Student: The starting design is a 63-residue minibinder against a DsrE family protein.

Target: MEKRVFVKFVSEPRNDTLKSIVGLACAAQAIADGHRVSVFFAAAGTRLLDPGYIEELDAEMDSESKMVAGFMESLISSATLYCSFASVMATLGHSEGDGGLIVPDDQIEWSGPPGVIALATDSDVQLTY

Starting binder: SSSIARAILKFILAMVDSGEFATPEDVRRMARTVAGYVEDPADGERLLRAIEEQAVRRLRALQ

Modelled complex:
């Protein structure tokens, strides 16, 4: 019944905001269903770690919405989070330790391609957005 | 506030229209999860009813 669910965000959210929000919702649903969820943000997908961008997504839904922020809060509190350090620098201009992400630097693993493959080979289910 | 409930309903309807749900029960499962984001229980109950009346009905009509 409990599965290891690996959710990876790699696509540019600005090209398809519904797809990105769906990915966050599915990760949050997997948590709600009692699965072990690992989430890896890489490439342009690291834009979802920008708190300003999360606010933009919510404003698109409704000017006072916090739905997308709520999905992110669920992931922060209940999933194991990973990001590509190179991708975060390239997309957002942040490094580990500068505190610019929606998640505290010590609550996310700063990783890269070997980490992606380790998670993928240790998971039961993989979703990519 | 009713703002988050409106955003959730709008999002779920967009998901129905884009084919993200296979069955009415999948919609209801997500509805129960996201209703927990609504602080006012009365608003959460109204959201659940709106999802059933609008999103589930629309999904069935598409199938």
């Amino acid at each position: 019944m409990e599965k290891r669910v690996f959710v990876k965000f790699v696509s540019e959210p600005r090209n398809d905001t519904l797809k990105s929000i769906v990915g966050l919702a599915c990760a949050a649903q997997a948590i709600a269903d009692g699965h072990r969820v690992s989430v890896f943000f890489a490439a342009a997908g690291t834009r979802l770690l920008d708190p300003g961008y999360i606010e933009e997504l919510d404003a698109e839904m409704d000017s006072e919405s916090k739905m997308v922020a709520g999905f992110m809060e669920s992931l922060i509190s209940s999933a194991t989070l990973y990001c590509s350090f190179a991708s975060v620098m390239a997309t957002l201009g942040h490094s580990e330790g500068d505190g610019g992400l929606i998640v505290p630097d010590d609550q996310i693993e700063w990783s890269g391609p070997p980490g992606v493959i380790a998670l993928a080979t240790d998971s039961d289910v993989q979703l990519t957005y | 506030s009713s703002s988050i409930a409106r955003a959730i309903l709008k999002f779920i309807l967009a998901m129905v229209d884009s084919g993200e749900f296979a069955t009415p029960e999948d919609v209801r499962r997500m509805a129960r999860t996201v209703a927990g984001y609504v602080e006012d229980p009365a608003d959460g109950e109204r959201l659940l009813r709106a999802i059933e009346e609008q999103a589930v009905r629309r999904l069935r009509a598409l199938q």

How does it sit on the target?

Tutor: Two binder helices form most of the interface. The first lays F11 into a hydrophobic patch and runs its polar residues past the target loop containing D62 and E64. The second rests against target Q29, A32, G70 and F71. All structures and binding effects here are computed, and would take experiments to confirm.

Student: Each step is compared with the parent sequence, the best design so far. The first is M30Q, in the second helix, where methionine only grazes target A25, Q29 and F71. What happens?

Tutor: It is predicted to be harmful. Glutamine still brushes A25 and Q29 but not F71, while binder A7 gains contact with target M61. A polar amide may suit this partly hydrophobic spot less well.

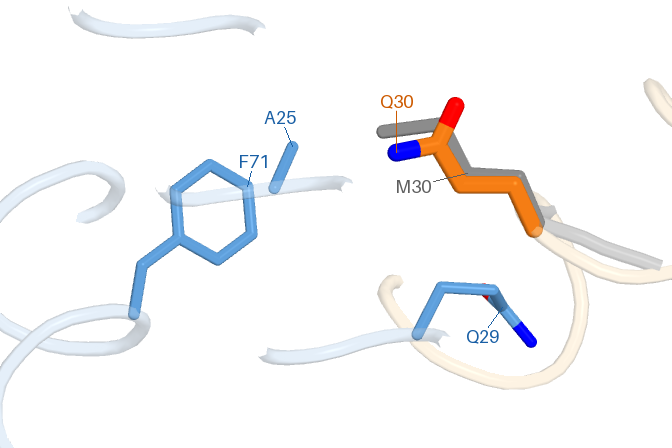
M30Q near target A25, Q29 and F71, with the old side chain gray, the new one orange and target residues blue. In every panel, a dashed line is a polar contact in that particular model; some don't hold up in repeat predictions, and the text doesn't count them.

Student: What about M30L, replacing the same lightly touching methionine?

Tutor: That is predicted to be very harmful, and the binder has no reliable placement. Hydrophobicity alone seems insufficient; methionine's flexible, unbranched shape may matter.

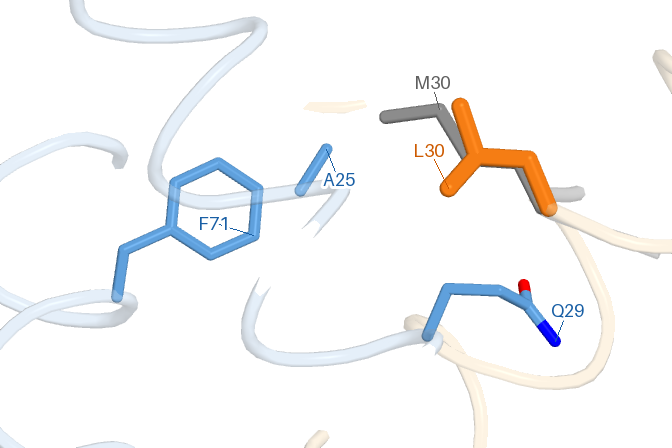
M30L beside target A25, Q29 and F71.

Student: Binder F11 lies against target L18, I21, V22, A25, M61, M67 and F71. What does F11P do?

Tutor: The predicted harm is large, with no dependable binding arrangement. Proline removes the ring that fills the patch, and probably also disrupts the helix because it lacks a backbone NH for hydrogen bonding.

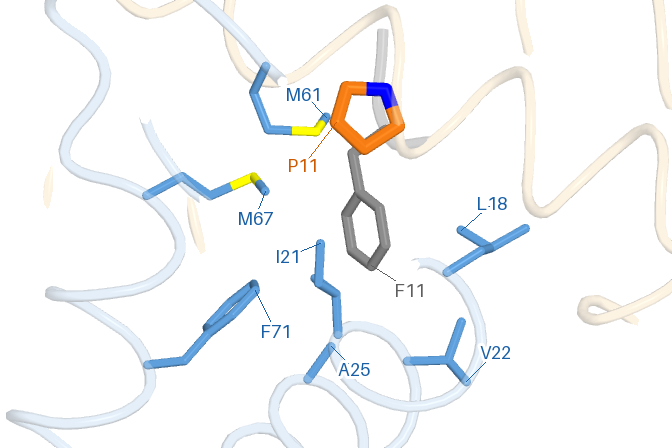
F11P overlaid on the parent's pose, among target L18, V22, M61, M67 and F71.

Student: Binder S3 hydrogen-bonds to target D62 and the S65 backbone, and touches E64. How does S3P fare?

Tutor: It is predicted to be very helpful and joins the parent sequence. Proline keeps the E64 contact and gives up the hydrogen bonds, while binder A7 meets target M61. Proline often suits a helix's first turn, where its rigidity may steady the backbone enough to outweigh those bonds.

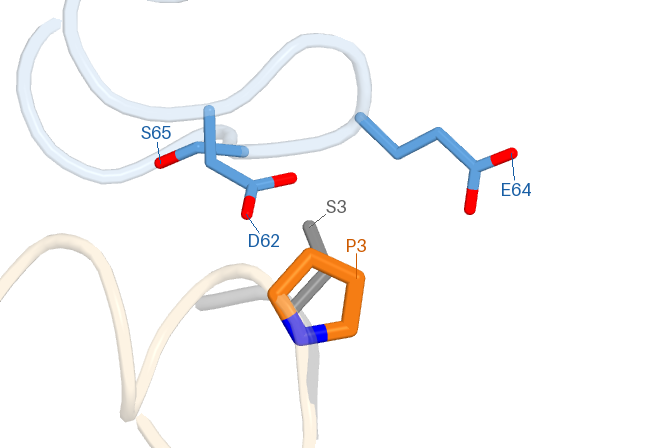
S3P against target D62, E64 and S65.

Student: Next door, binder I4 rests on target M67. What about I4M?

Tutor: This mutation is predicted to be helpful and is carried forward too. Methionine contacts target K66 as well as M67, although binder A7 loses target M61. The longer side chain probably covers this surface better.

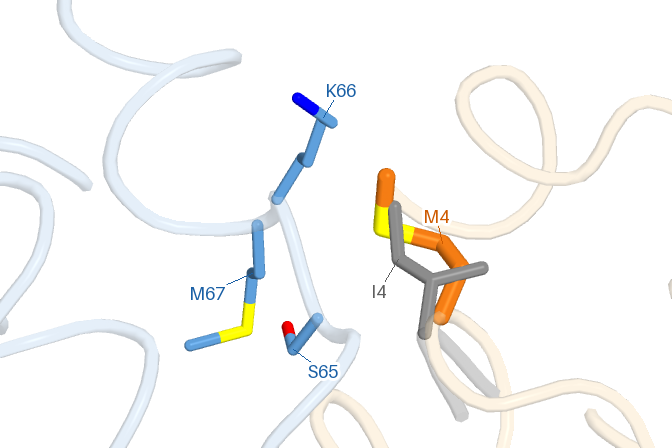
I4M with target S65, K66 and M67.

Student: M15Y changes a first-helix residue that leans on target V22. What is the result?

Tutor: It comes out as very harmful. Tyrosine still meets V22, but binder E20 loses that residue and binder F11 loses target M61. The rigid ring may displace the surrounding interface.

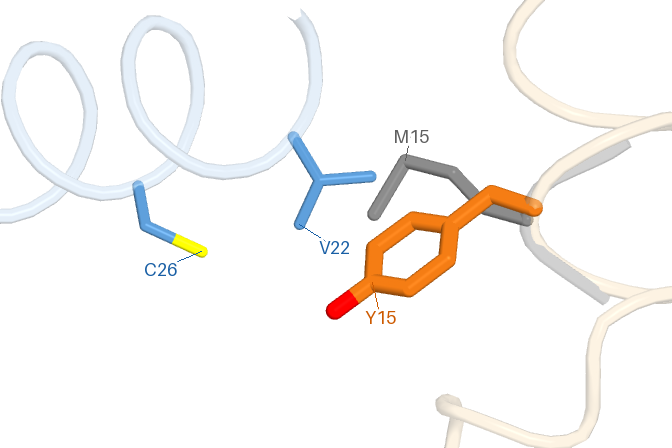
M15Y near target V22 and C26.

Student: Binder P3 touches target E64. What happens with P3R?

Tutor: The prediction is strongly harmful. Arginine keeps that contact and adds a salt bridge to E64, while binder A7 loses target M67. The charge pair apparently cannot replace what proline does for the backbone.

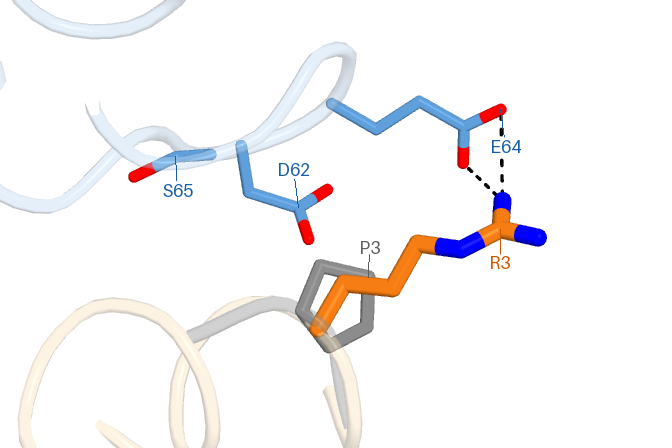
P3R beside target D62, E64 and S65.

Student: Binder R6 forms a salt bridge with target D62. How about R6Q?

Tutor: Expect it to be very harmful. Glutamine hardly reaches D62. It is shorter and neutral, so losing the charge pair with this acidic loop is the likely cause.

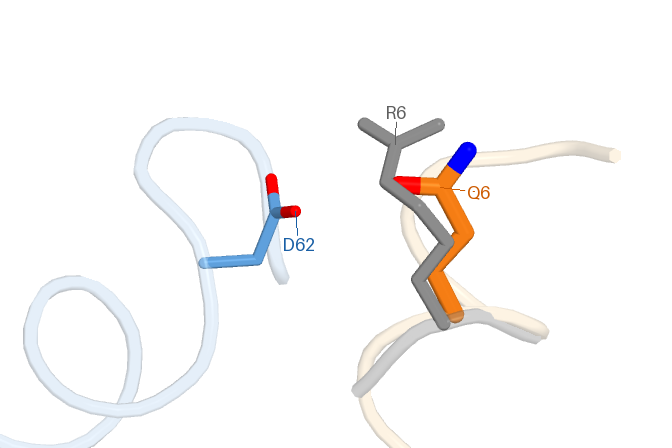
R6Q opposite target D62.

Student: Binder I8 sits against target M67. What does I8R do?

Tutor: It is predicted to be severely harmful, leaving the binder's position uncertain. A charged group is probably costly beside that nonpolar methionine.

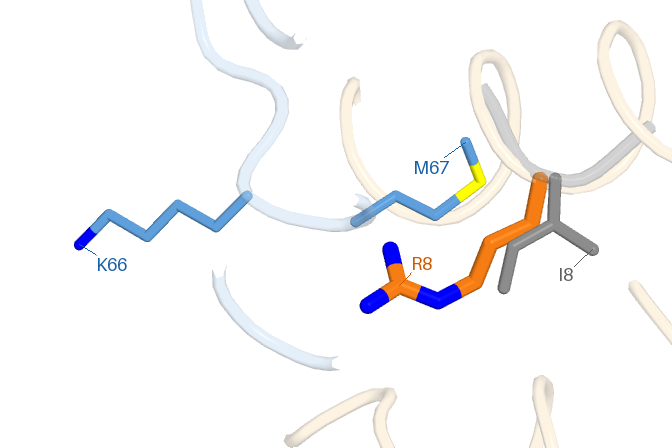
I8R near target K66 and M67.

Student: Back at the proline touching target E64, what about P3Y?

Tutor: Large harm is predicted. Tyrosine still touches E64, but binder A7 again loses target M67. Serine, arginine and tyrosine all trail proline, suggesting that backbone shape matters most here.

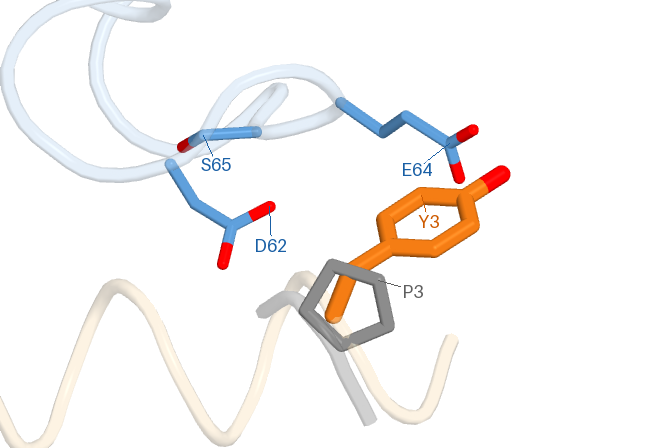
P3Y with target D62, E64 and S65.

Student: F11K replaces the ring amid target L18, V22, M67 and their neighbors. How does that go?

Tutor: It is predicted to be very harmful, and no convincing complex emerges. Lysine would probably bury a charge in the hydrophobic patch while filling it less well.

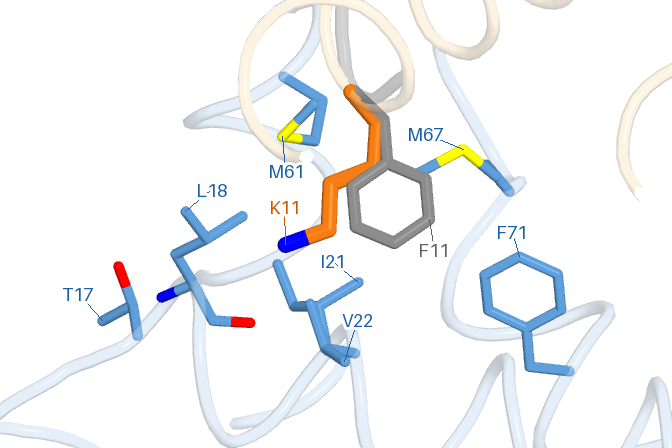
F11K overlaid on the parent's pose, among target L18, I21, V22, M67 and F71.

Student: Binder K10 now hydrogen-bonds to the target backbone at E60 and M61 and lies along M61, while binder M30 rests on target A25. What about K10L/M30S?

Tutor: Together they are predicted to be very harmful, with no trustworthy placement. Leucine cannot make lysine's hydrogen bonds, and serine may leave a gap, but their effects cannot be separated.

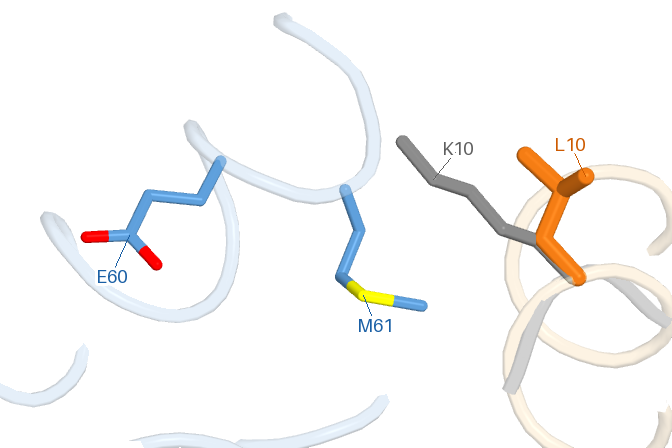
K10L beside target E60 and M61.

Student: And M30D alone, at that contact with target A25?

Tutor: That also comes out as highly harmful. Aspartate leaves A25 and only skims target Q29, and binder T33 loses target A32. A short, charged side chain seems a poor substitute for a long nonpolar one.

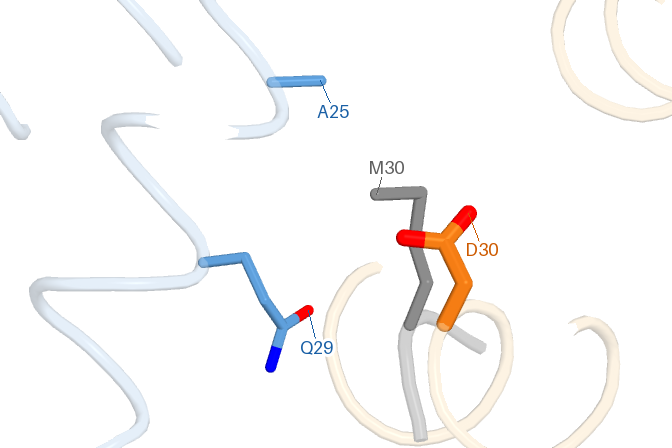
M30D near target A25 and Q29.

Student: M15L changes the methionine on target V22. What follows?

Tutor: It is predicted to be very harmful. Leucine makes only glancing contact with target L18 and V22, and binder E20 loses V22. Taken with tyrosine, this suggests the position needs both reach and flexibility.

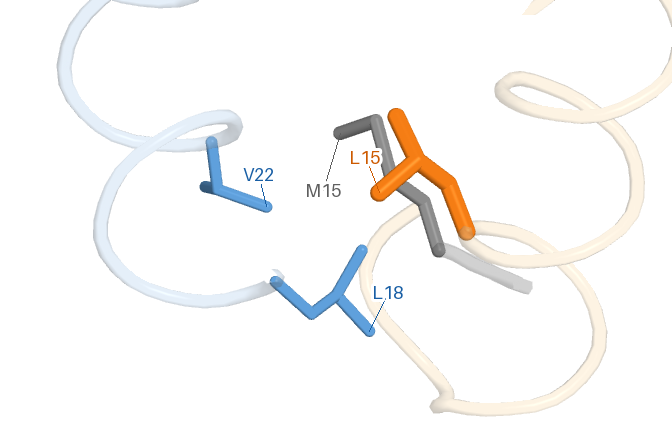
M15L with target L18 and V22.

Student: What about I8A, where isoleucine meets target M67?

Tutor: This step is predicted to be harmful, though less so than I8R. Alanine scarcely reaches M67, and binder A7, F11 and T33 lose packing against target M67, M61 and Q29, respectively. Isoleucine's bulk may help seat the wider interface.

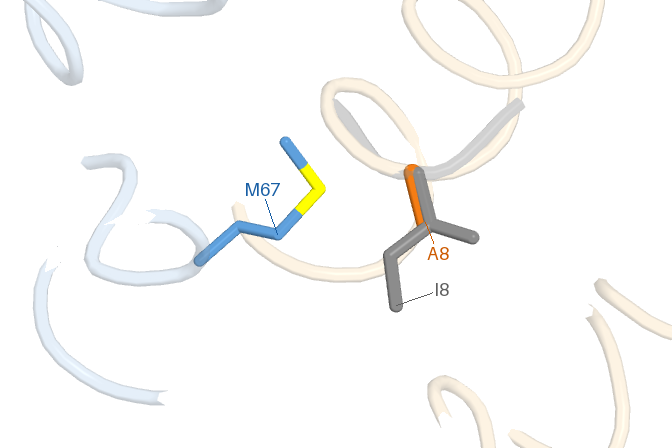
I8A opposite target M67.

Student: Binder A22 is in a loop with no consistent target contact, and binder Y37 lies on target G70 and F71. How does A22P/Y37F fare?

Tutor: The pair is predicted to be very harmful. Phenylalanine keeps the same partners and proline gains none, so the contacts don't explain it. A constrained loop or the missing hydroxyl could be responsible.

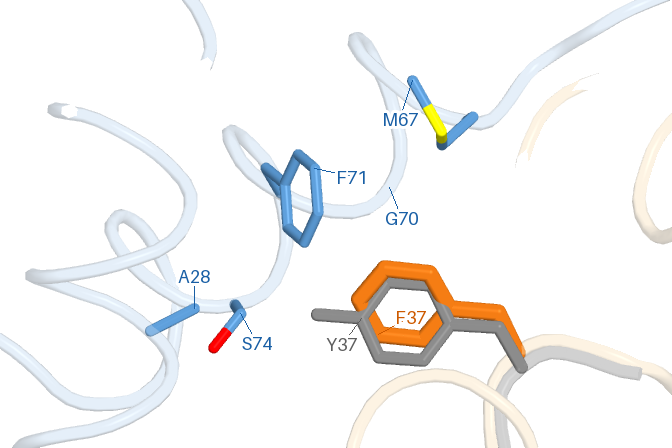
Y37F near target G70, F71 and S74.

Student: What does M30Y do in place of the methionine on target A25?

Tutor: Its predicted effect is harmful. Tyrosine only brushes target A25, Q29 and F71. Binder T33 loses its hydrogen bond to Q29 and its contact with target A32, and binder F11 loses target M61. The ring may fit awkwardly where methionine can bend.

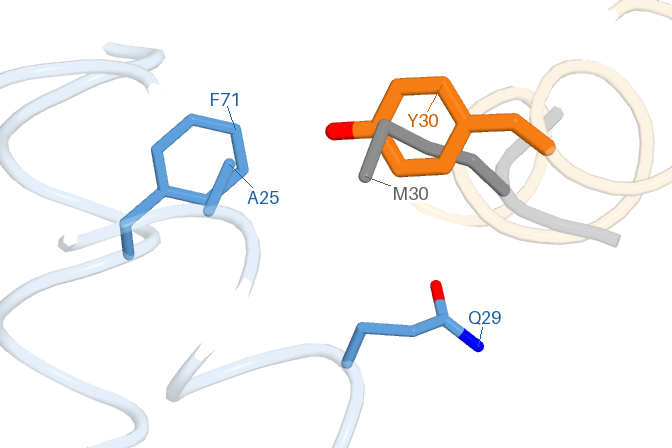
M30Y beside target A25, Q29 and F71.

Student: Binder A14 touches target L18, while binder R29 just grazes target Q29 and D33. What about A14M/R29Y?

Tutor: This pair is predicted to be helpful, and both mutations enter the parent sequence. Methionine spans target L18 and M61, and tyrosine lies against Q29 and D33, hydrogen-bonding to D33. Binder Y37 gains a hydrogen bond to target S74, although binder F11 and T33 lose target M61 and A32, respectively. Fuller packing probably helps, but neither mutation can be credited alone.

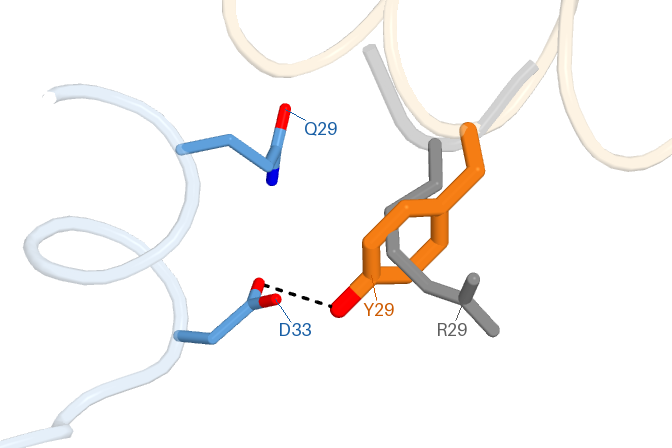
R29Y against target Q29 and D33.

Student: Binder M4 contacts target K66 and M67, and binder K10 lies on target M61 while hydrogen-bonding to the E60 backbone. What does M4F/K10A do?

Tutor: It is predicted to be very harmful, and the binding arrangement becomes unreliable. Alanine lacks lysine's reach and amino group, and phenylalanine may be too rigid; either could contribute.

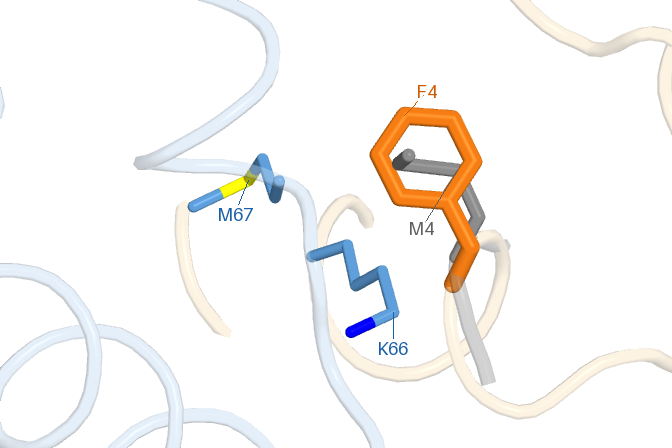
M4F overlaid on the parent's pose, near target K66 and M67.

Student: Which design comes out best overall?

Tutor: The one carrying S3P/I4M/A14M/R29Y, which is predicted to be far better than the start and has a confidently modelled interface.

Final binder: SSPMARAILKFILMMVDSGEFATPEDVRYMARTVAGYVEDPADGERLLRAIEEQAVRRLRALQ

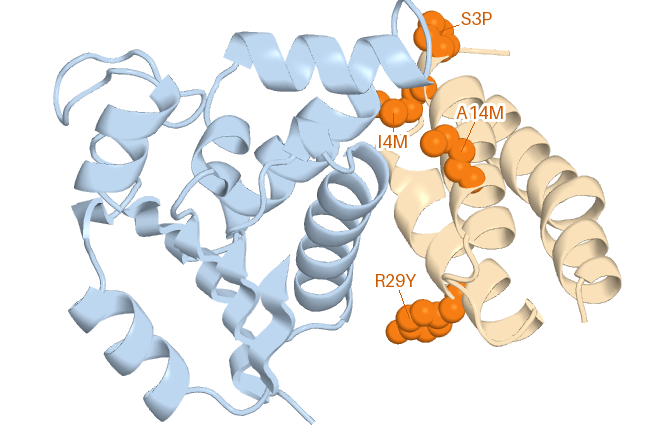
The whole final complex, with the target pale blue, the binder pale orange and side chains that differ from the start as orange spheres.

Student: So what does this target want from a binder?

Tutor: The predictions favor a hydrophobic center, with binder F11 against target L18, I21, V22, A25, M67 and F71. Around it they favor isoleucine's bulk at binder position 8 and flexible methionines at 4, 15 and 30. Binder M14 and Y29 extend the packing, though they are supported only as a pair.

At the target's acidic loop, the preference is for proline at binder position 3 and a long, positive side chain at 6 to pair with target D62. Binder K10 reaches the target backbone at E60, and binder Y37 covers target G70 and F71 while bonding to S74; both look worth keeping, though each is changed only alongside another mutation. Binder T33 and V34 add contacts with target Q29 and F71, but no variant tests them.

The predictions disfavor charge at binder positions 8, 11 and 30, proline in place of the central phenylalanine, and a neutral replacement for R6. They also caution against treating leucine or tyrosine as interchangeable with methionine at 15 and 30, where shape appears to count even when contact with the target is light.